# Tuning a minibinder against a viral metagenome EF-hand protein

A lone tryptophan stands out in this mostly helical binding site, which mixes hydrophobic side chains with charged and polar ones. The target is an EF-hand domain-containing protein from a viral metagenome, and the sequence shown may be just one domain of it.

Target sequence: MSNNELIYLPVSLGEAIDKLTILDIKLDKIKEDHRRNDVQKEYELLYEKLKEFLTKYNDLYLSMKKVNLMIWDMMDILRDGCISNEEYLKVCKECVEYNDIRFRVKNKINYTSNSLLKEQKSYKVNRLVIEVANNISNMEEFVRPIRYYSFFYDEIVIRHCENSQLKDIFYYDPTIIFIENEDGLNYKENSKKHFVFKNDFYDKEQINSVFELTEDAINAIL

Starting minibinder, 90 residues: GFVFDFPEHFEDPFEMFLFMIEFMMRIFEFLEDFGEEVDSEELEEFMQELFDEFWEFMWDNWEDADEEEVERFLQNLVDRVEEFRRRRES

Backbone model:
């Protein structure tokens, strides 16, 4: 490859916008001229590729930038070292929750733009499989635990669930996938965790003990 | 025990440190679940020790850590969590 040529790799539009917002933030935050000049060059090259899309998706760009700025500012707080250990843990937890929001905004950009590279995530390794062993009559109590796990995995695969209300609740969430029996896909090969929801008699205390949710994180998303 | 897959590389230190923060919070969630069965004072001291070492590593390596150093550090944390668990379940 020549010295003056760029390497072009296919990325989703969401990934490209995400990177542009981080470069945008760096230009505001970095004061050293030589570092800033390198960031400016990268920003300008990427902006030229994205400017037509930015006129269409400006509100999503601003949402992505806001989420990344929140994460950046939280990481600055952690780096400063002038807070209590209890506050460190709270900020770390918020950082994780905002990174989940970042992923969802990125996915929204991809789905809205019909990005071709969204399909590359089909070989992701961070998948949770939940098998429903019996038809569960009170599925509303499982909504919150399922939504909680969606913060920690790229995909949630729910097998053997016949409940149409549960499917309707998660219809708009592309990270929550309902599959029927005898699917040709091998979801277990890359799963990090595997739960089995058993019994017509669900155990509310078991569900709560496994799926403890932070109300602040849920409120930040919803 | 924890089994983790470490990415082959990070495009930006921003991504690497977010991964480390997320990883550490998963360790703390694991220990809090385990703590319902053990002496909470010992657990709090252990978690504080891990937290202090985590931030010392992050602070020392904020700009220059490579993926191998991060992986070794995280693996060490996992090993210590498993040893703590093993000693309390015997």
């Amino acid at each position: 490859m020549s010295n003056n040529e760029l390497i072009y790799l296919p990325v989703s539009l969401g990934e490209a916008i995400d990177k542009l917002t981080i470069l945008d933030i760096k230009l505001d935050k970095i004061k050293e001229d030589h570092r800033r000049n390198d960031v400016q060059k990268e920003y300008e090259l990427l902006y030229e590729k994205l400017k037509e899309f930015l006129t269409k998706y400006n509100d999503l760009y601003l949402s992505m930038k806001k989420v990344n700025l929140m994460i950046w500012d939280m990481m600055d707080i952690l780096r400063d070292g002038c807070i209590s250990n209890e506050e460190y843990l709270k900020v770390c937890k918020e950082c994780v929750e905002y990174n989940d929001i970042r992923f969802r905004v990125k996915n929204k950009i991809n789905y809205t733009s019909n990005s071709l590279l969204k399909e590359q995530k089909s070989y992701k390794v961070n998948r949770l499989v939940i098998e429903v062993a019996n038809n569960i009559s009170n599925m509303e109590e499982f909504v919150r635990p399922i939504r909680y796990y969606s913060f920690f995995y790229d995909e949630i695969v729910i097998r053997h669930c016949e409940n149409s209300q549960l499917k309707d609740i998660f219809y708009y969430d592309p990270t929550i996938i309902f599959i029927e029996n005898e699917d040709g896909l091998n979801y277990k090969e890359n799963s990090k965790k595997h739960f089995v929801f058993k019994n017509d008699f669900y155990d509310k205390e078991q569900i709560n003990s496994v799926f403890e949710l932070t109300e602040d994180a849920i409120n930040a998303i919803l | 025990g924890f089994v983790f897959d470490f990415p082959e590389h990070f495009e930006d230190p921003f991504e690497m440190f977010l991964f480390m923060i997320e990883f550490m919070m998963r360790i703390f969630e694991f220990l809090e679940d385990f703590g319902e069965e053990v002496d909470s004072e010992e657990l709090e001291e252990f978690m504080q020790e891990l937290f202090d070492e985590f931030w010392e590593f992050m602070w020392d390596n904020w700009e220059d850590a490579d993926e191998e150093e991060v992986e070794r550090f995280l693996q060490n944390l996992v090993d210590r969590v498993e040893e703590f668990r093993r000693r309390r379940e015997s």

Every structure here, and every gain, loss or tie, is a computational estimate rather than a measurement.

At the start, the binder's helix 1 lies across target residues including W72, M75, C92 and V96, while helix 2 meets the target's L78, R79, N85, Y88 and L89. Each variant is made from, and compared with, the best design so far, called the parent.

1. What does Q48L+F51H do in helix 2? Result: it is predicted to bind far worse and is dropped. In the parent, Q48 hydrogen-bonds to target N85, and F51 rests against target Y88 and L89. The variant has no reliable pose. Polar histidine may suit that hydrophobic patch poorly, but leucine also cannot make the side-chain hydrogen bond, so either mutation could be responsible.

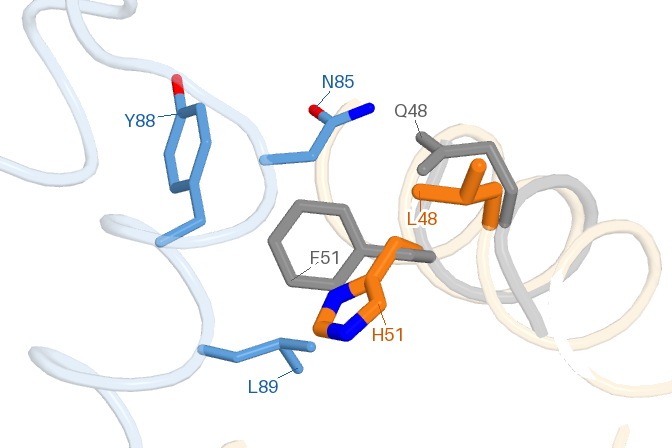
Q48L+F51H is laid onto the parent's pose, with old side chains gray, new ones orange, and target N85, Y88 and L89 blue. Throughout, dashed lines are the polar contacts of just the one model drawn; the text counts only contacts that most of the models share.

2. How does L18R+E29D fare in helix 1? Result: it underperforms badly in silico, so the parent stays. Binder L18 normally sits against target I71 and M75, while E29 has no lasting contact. The variant cannot be placed with confidence, but putting a long, charged arginine against hydrophobic side chains is a plausible cause.

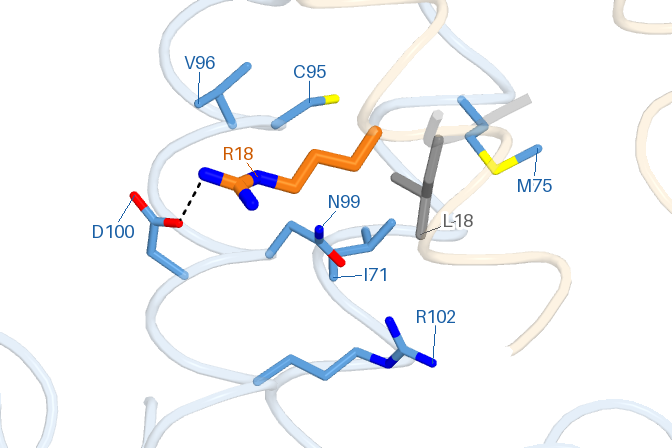
L18R is shown with target residues including I71, M75, N99 and R102.

3. What about F14V+E29Q, also in helix 1? Result: predicted binding is far worse, and neither mutation is kept. The parent's F14 reaches target I22, I71, W72, M75 and R102, whereas E29 has no regular partner. A short valine may leave that surface uncovered, though without a trustworthy pose or a separate test of each mutation, this is tentative.

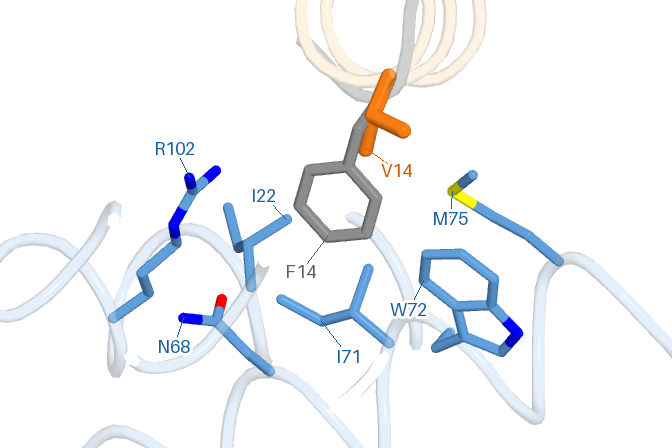
F14V is laid onto the parent's pose near target I22, I71, W72, M75 and R102.

4. What happens with W55R+W59K in helix 2? Result: the variant far outperforms the parent in silico, and both mutations carry forward. Binder W55 lay against target L78 and Y88. R55 still touches Y88 and adds hydrogen bonds to target N85 and the backbone of G81 and I83. K59 gives up the tryptophan's contact with target R79. Elsewhere, binder D52 gains a hydrogen bond to target N85, and binder E63 loses its salt bridge to target R35. Arginine's hydrogen-bond donors plausibly suit the target's loop backbone, but the gain belongs to the pair.

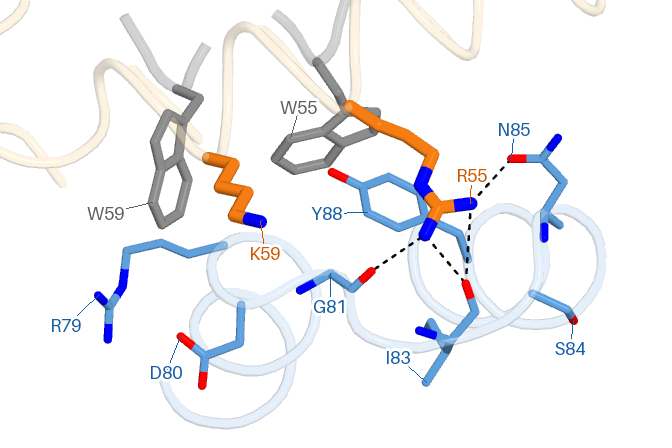
W55R+W59K is shown with target R79, G81, I83, N85 and Y88.

5. How does I21F+F51Q, with a mutation in each of those helices, compare? Result: it is predicted to bind much worse, and the parent stands. Binder I21 touches target M75, L78, C92 and C95, but phenylalanine loses the cysteines. Q51 hydrogen-bonds to target N85 and the I83 backbone and keeps Y88, yet lets go of L89. The salt bridge from binder D12 to target K26 also disappears. The new contacts apparently do not repay these losses.

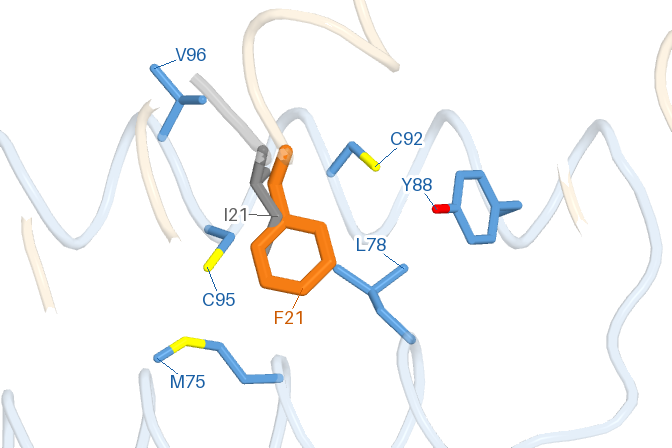
I21F is shown with target M75, L78, C92 and C95.

6. What comes of I21W+W62E? Result: it underperforms by a wide margin in silico and is discarded. W21 meets target L89 and C92, abandoning M75, L78 and C95. In the binder's loop, E62 keeps the contact with target R79 but loses M75. The pose shifts, and binder F14 leaves target I22 and W72. Together with I21F, this suggests that position 21 has little room for an aromatic ring.

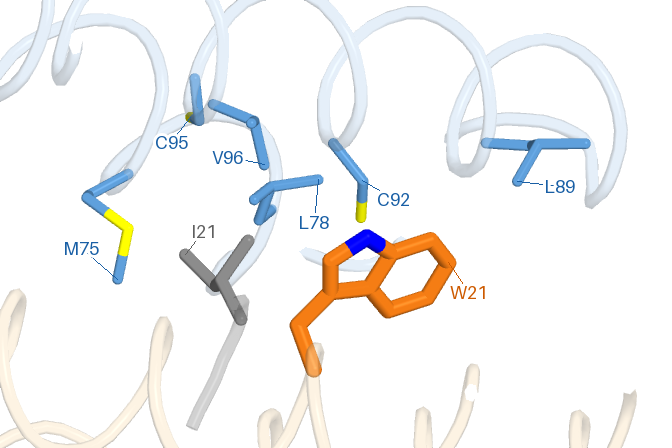
I21W is shown with target M75, L78, L89, C92 and C95.

7. Where does F51Q+R55W in helix 2 lead? Result: the variant is predicted to bind far worse, so F51 and R55 remain. Q51 again bonds to target N85 and loses L89. The restored tryptophan lies along target R79, D80 and G81 and bonds to the R79 backbone, in place of arginine's contacts, as the pose shifts. Weaker hydrophobic packing at binder position 51 and the changed loop contacts may both contribute.

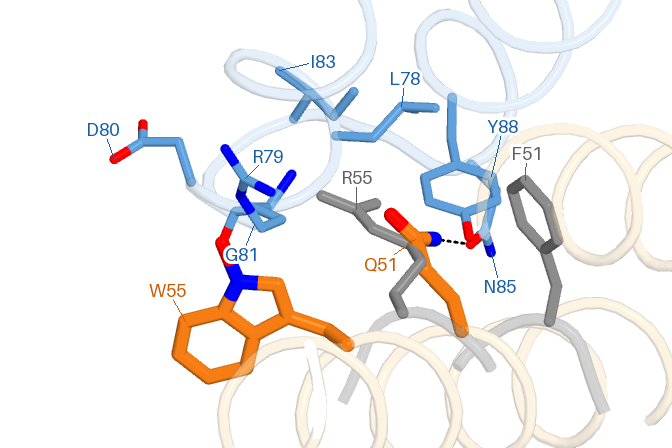
F51Q+R55W is shown with target R79, D80, G81, N85 and Y88.

8. What is the effect of F14E+R55I? Result: predicted binding is about the same, and the parent is retained. E14 only grazes target W72 and M75, where phenylalanine packed. I55 rests against target N85 and Y88 without arginine's hydrogen bonds. The contacts do not explain the tie, which cautions against calling binder F14 or R55 essential, or blaming variant 3 simply on a missing ring.

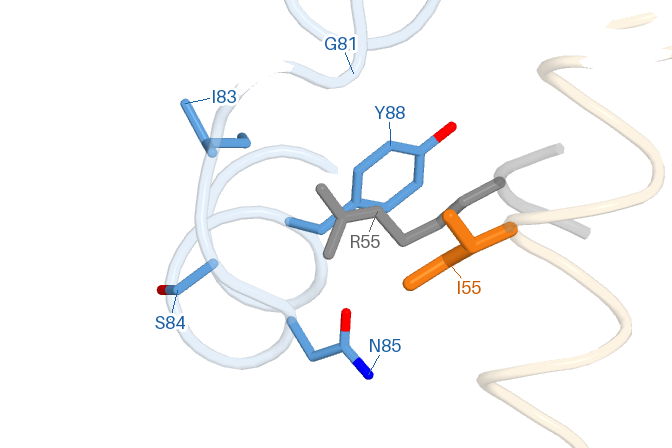
R55I is shown with target G81, I83, S84, N85 and Y88.

9. How does the design respond to L18V+D52K? Result: it strongly underperforms in silico, and both mutations are dropped. In helix 1, the shorter V18 keeps target N99 but no longer reaches I71 or M75. In helix 2, K52 loses aspartate's hydrogen bond to target N85. Binder D12 also parts from target K26. As with L18R, losing leucine's fit against the hydrophobic surface is a plausible cost.

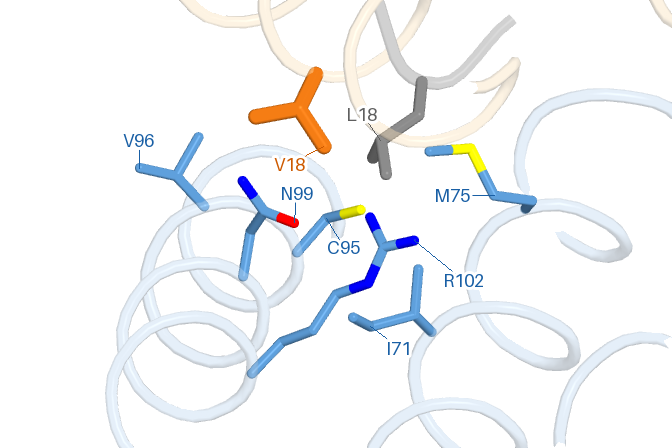
L18V is shown with target I71, M75, V96 and N99.

10. What does R55K+W62A change? Result: it is predicted to bind worse, leaving the parent in place. K55 keeps target N85 and Y88 but lacks arginine's bonds to the loop backbone. A62 touches target R79 but not M75. Binder L18 also loses target M75, and binder D52 loses target N85. Variant 8 managed without those backbone bonds, so the decline may reflect several small losses adding up.

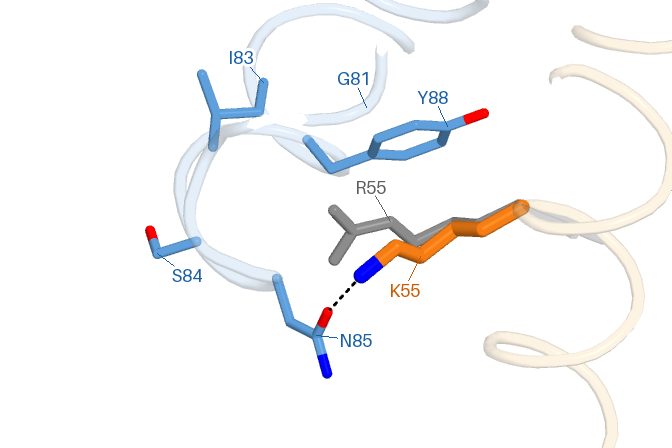
R55K is shown with target G81, I83, S84, N85 and Y88.

11. How does E22A+F28Y play out in helix 1? Result: it roughly ties with the parent in silico and is not adopted. Binder E22 lies against target V96 and hydrogen-bonds to N99, while alanine merely brushes V96. Y28 meets target L89 as phenylalanine did. The N99 bond seems dispensable, and either aromatic ring appears to serve at binder position 28.

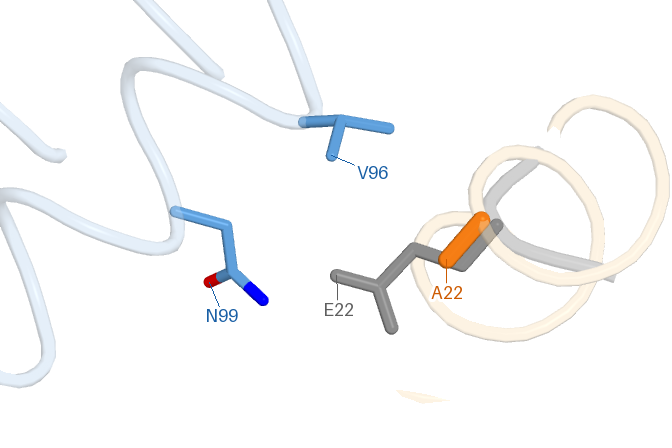
E22A is shown with target V96 and N99.

12. What follows from D52H+W62Q? Result: the variant is predicted to bind about as well, so the parent stays. H52 drops the hydrogen bond to target N85. Q62 stays against target R79 and bonds to its backbone, although both it and binder L18 lose target M75. The new bond may offset those losses, or they may cost little. This tolerance at position 52 hints that L18V mattered in variant 9, though lysine's charge could have hurt too.

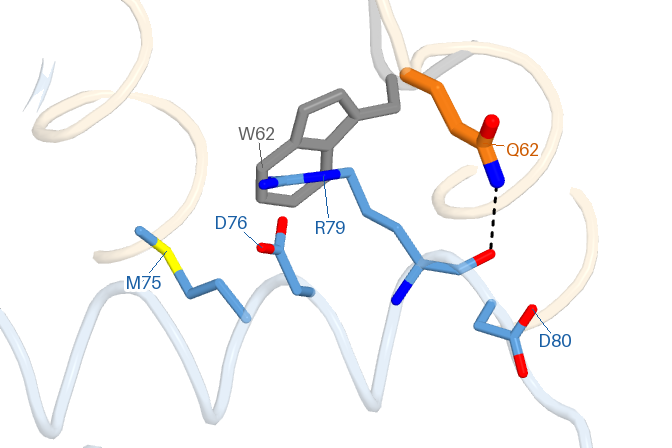
W62Q is shown with target M75, D76, R79 and D80.

13. What about D12R+E22F? Result: predicted binding is far worse, and the variant is set aside. In the loop before helix 1, binder D12 forms a salt bridge with target K26, whereas arginine finds no stable partner. F22 leans on target V96 and N99 without glutamate's hydrogen bond. Because E22A lost that bond harmlessly, the charge reversal near a lysine is a likely cause, though phenylalanine's bulk may contribute.

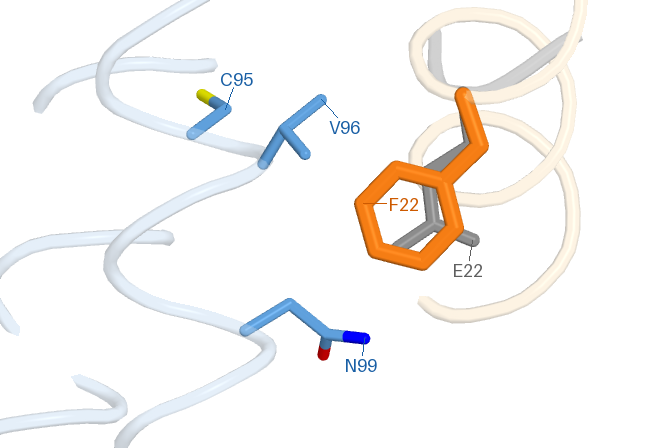
E22F is shown with target C95, V96 and N99.

14. How does F14I+E15D fare in helix 1? Result: it is about level with the parent in silico, and neither mutation carries forward. I14 holds target W72 but loses I22, I71 and M75, while binder F17 picks up M75. D15 preserves the salt bridge to target R102 and no longer sits close to the like-charged D18. Reduced repulsion may balance the lost packing.

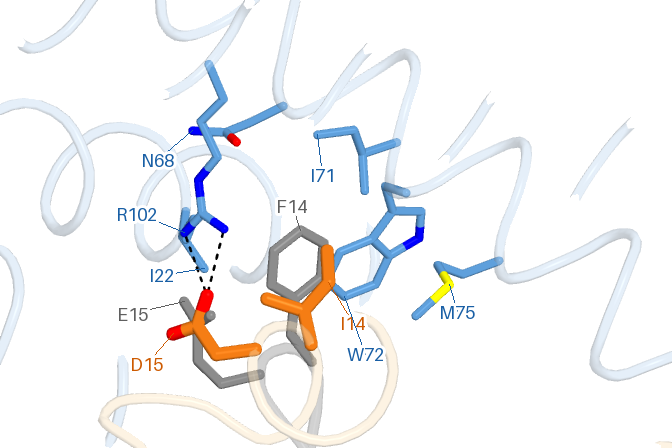
F14I+E15D is shown with target I22, I71, W72, M75 and R102.

15. What happens with F17I+F51L? Result: it is predicted to bind better and becomes the parent. In helix 1, I17 settles against target M75, which phenylalanine only skimmed. In helix 2, L51 keeps the contacts with target N85, Y88 and L89. Binder W62 gains target L78, while binder R55 loses its bond to target G81. Unlike histidine or glutamine, leucine keeps position 51 hydrophobic, which probably suits this patch, although neither mutation can be credited alone.

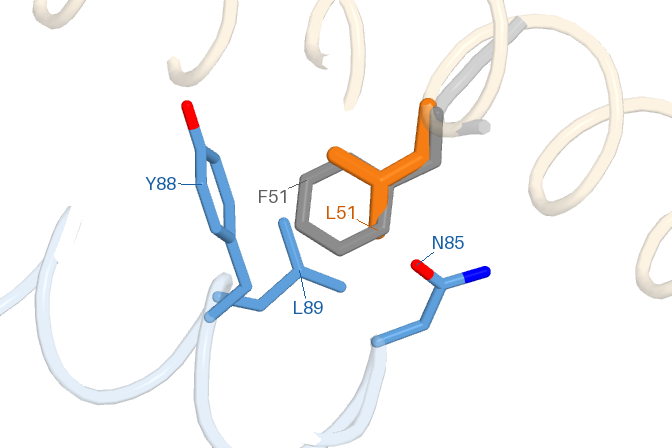
F51L is shown with target N85, Y88 and L89.

16. What does E15H+I17V do in helix 1? Result: predicted binding is essentially unchanged, and the parent is kept. H15 hydrogen-bonds to target D18 and R102, where glutamate had a like-charged neighbour and a salt bridge respectively. V17 still reaches target M75, and binder E22 now sits near the like-charged target D100. The electrostatic gains and losses may cancel.

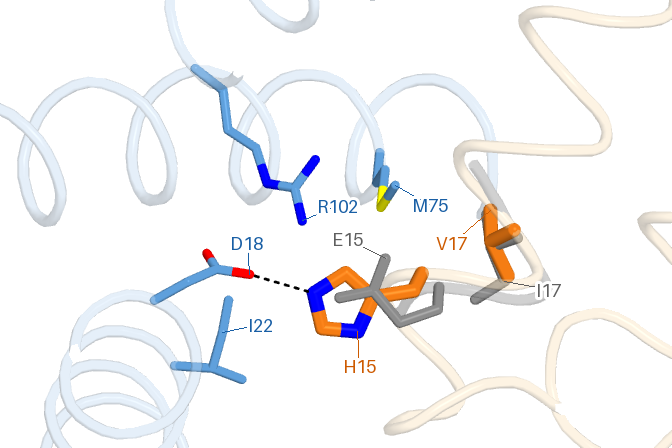
E15H+I17V is shown with target D18, I22, M75 and R102.

The best design overall is variant 15, which carries F17I+F51L+W55R+W59K. It is predicted to bind far better than the starting design, and its interface is modelled with confidence.

Final sequence: GFVFDFPEHFEDPFEMILFMIEFMMRIFEFLEDFGEEVDSEELEEFMQELLDEFREFMKDNWEDADEEEVERFLQNLVDRVEEFRRRRES

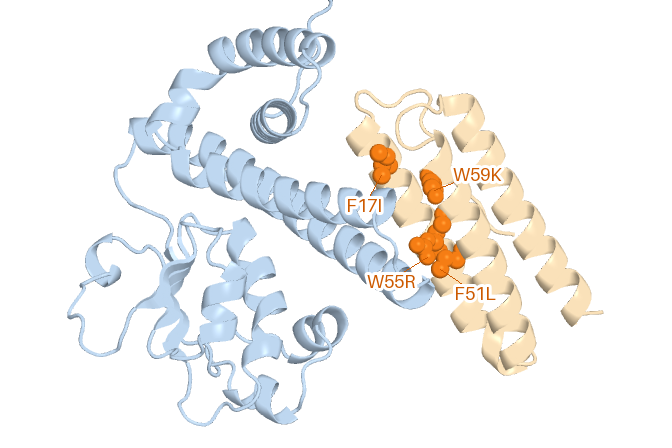
The final complex is shown with the target pale blue, the binder pale orange, and side chains that differ from the start as orange spheres.

So what does this target want? The predictions favor a hydrophobic binder face with medium-sized aliphatic side chains: isoleucine or valine at 17 against target M75, leucine at 18 against target I71 and M75, and isoleucine at 21 against target L78, C92 and C95. Leucine or phenylalanine at 51 covers target Y88 and L89.

Around that core, they favor an acid at binder position 12 for target K26, and an acid or hydrogen-bonding side chain at 15 for target R102. Arginine at 55 suits the target's loop and N85, although isoleucine is tolerated in one pairing. Binder positions 14, 22, 28, 52 and 62 each accept some substitution.

Because all mutations came in pairs, the warnings are inferences. The predictions argue against aromatic bulk at binder position 21, a charged or shorter residue at 18, a polar one at 51, tryptophan at 55 and positive charge at 12.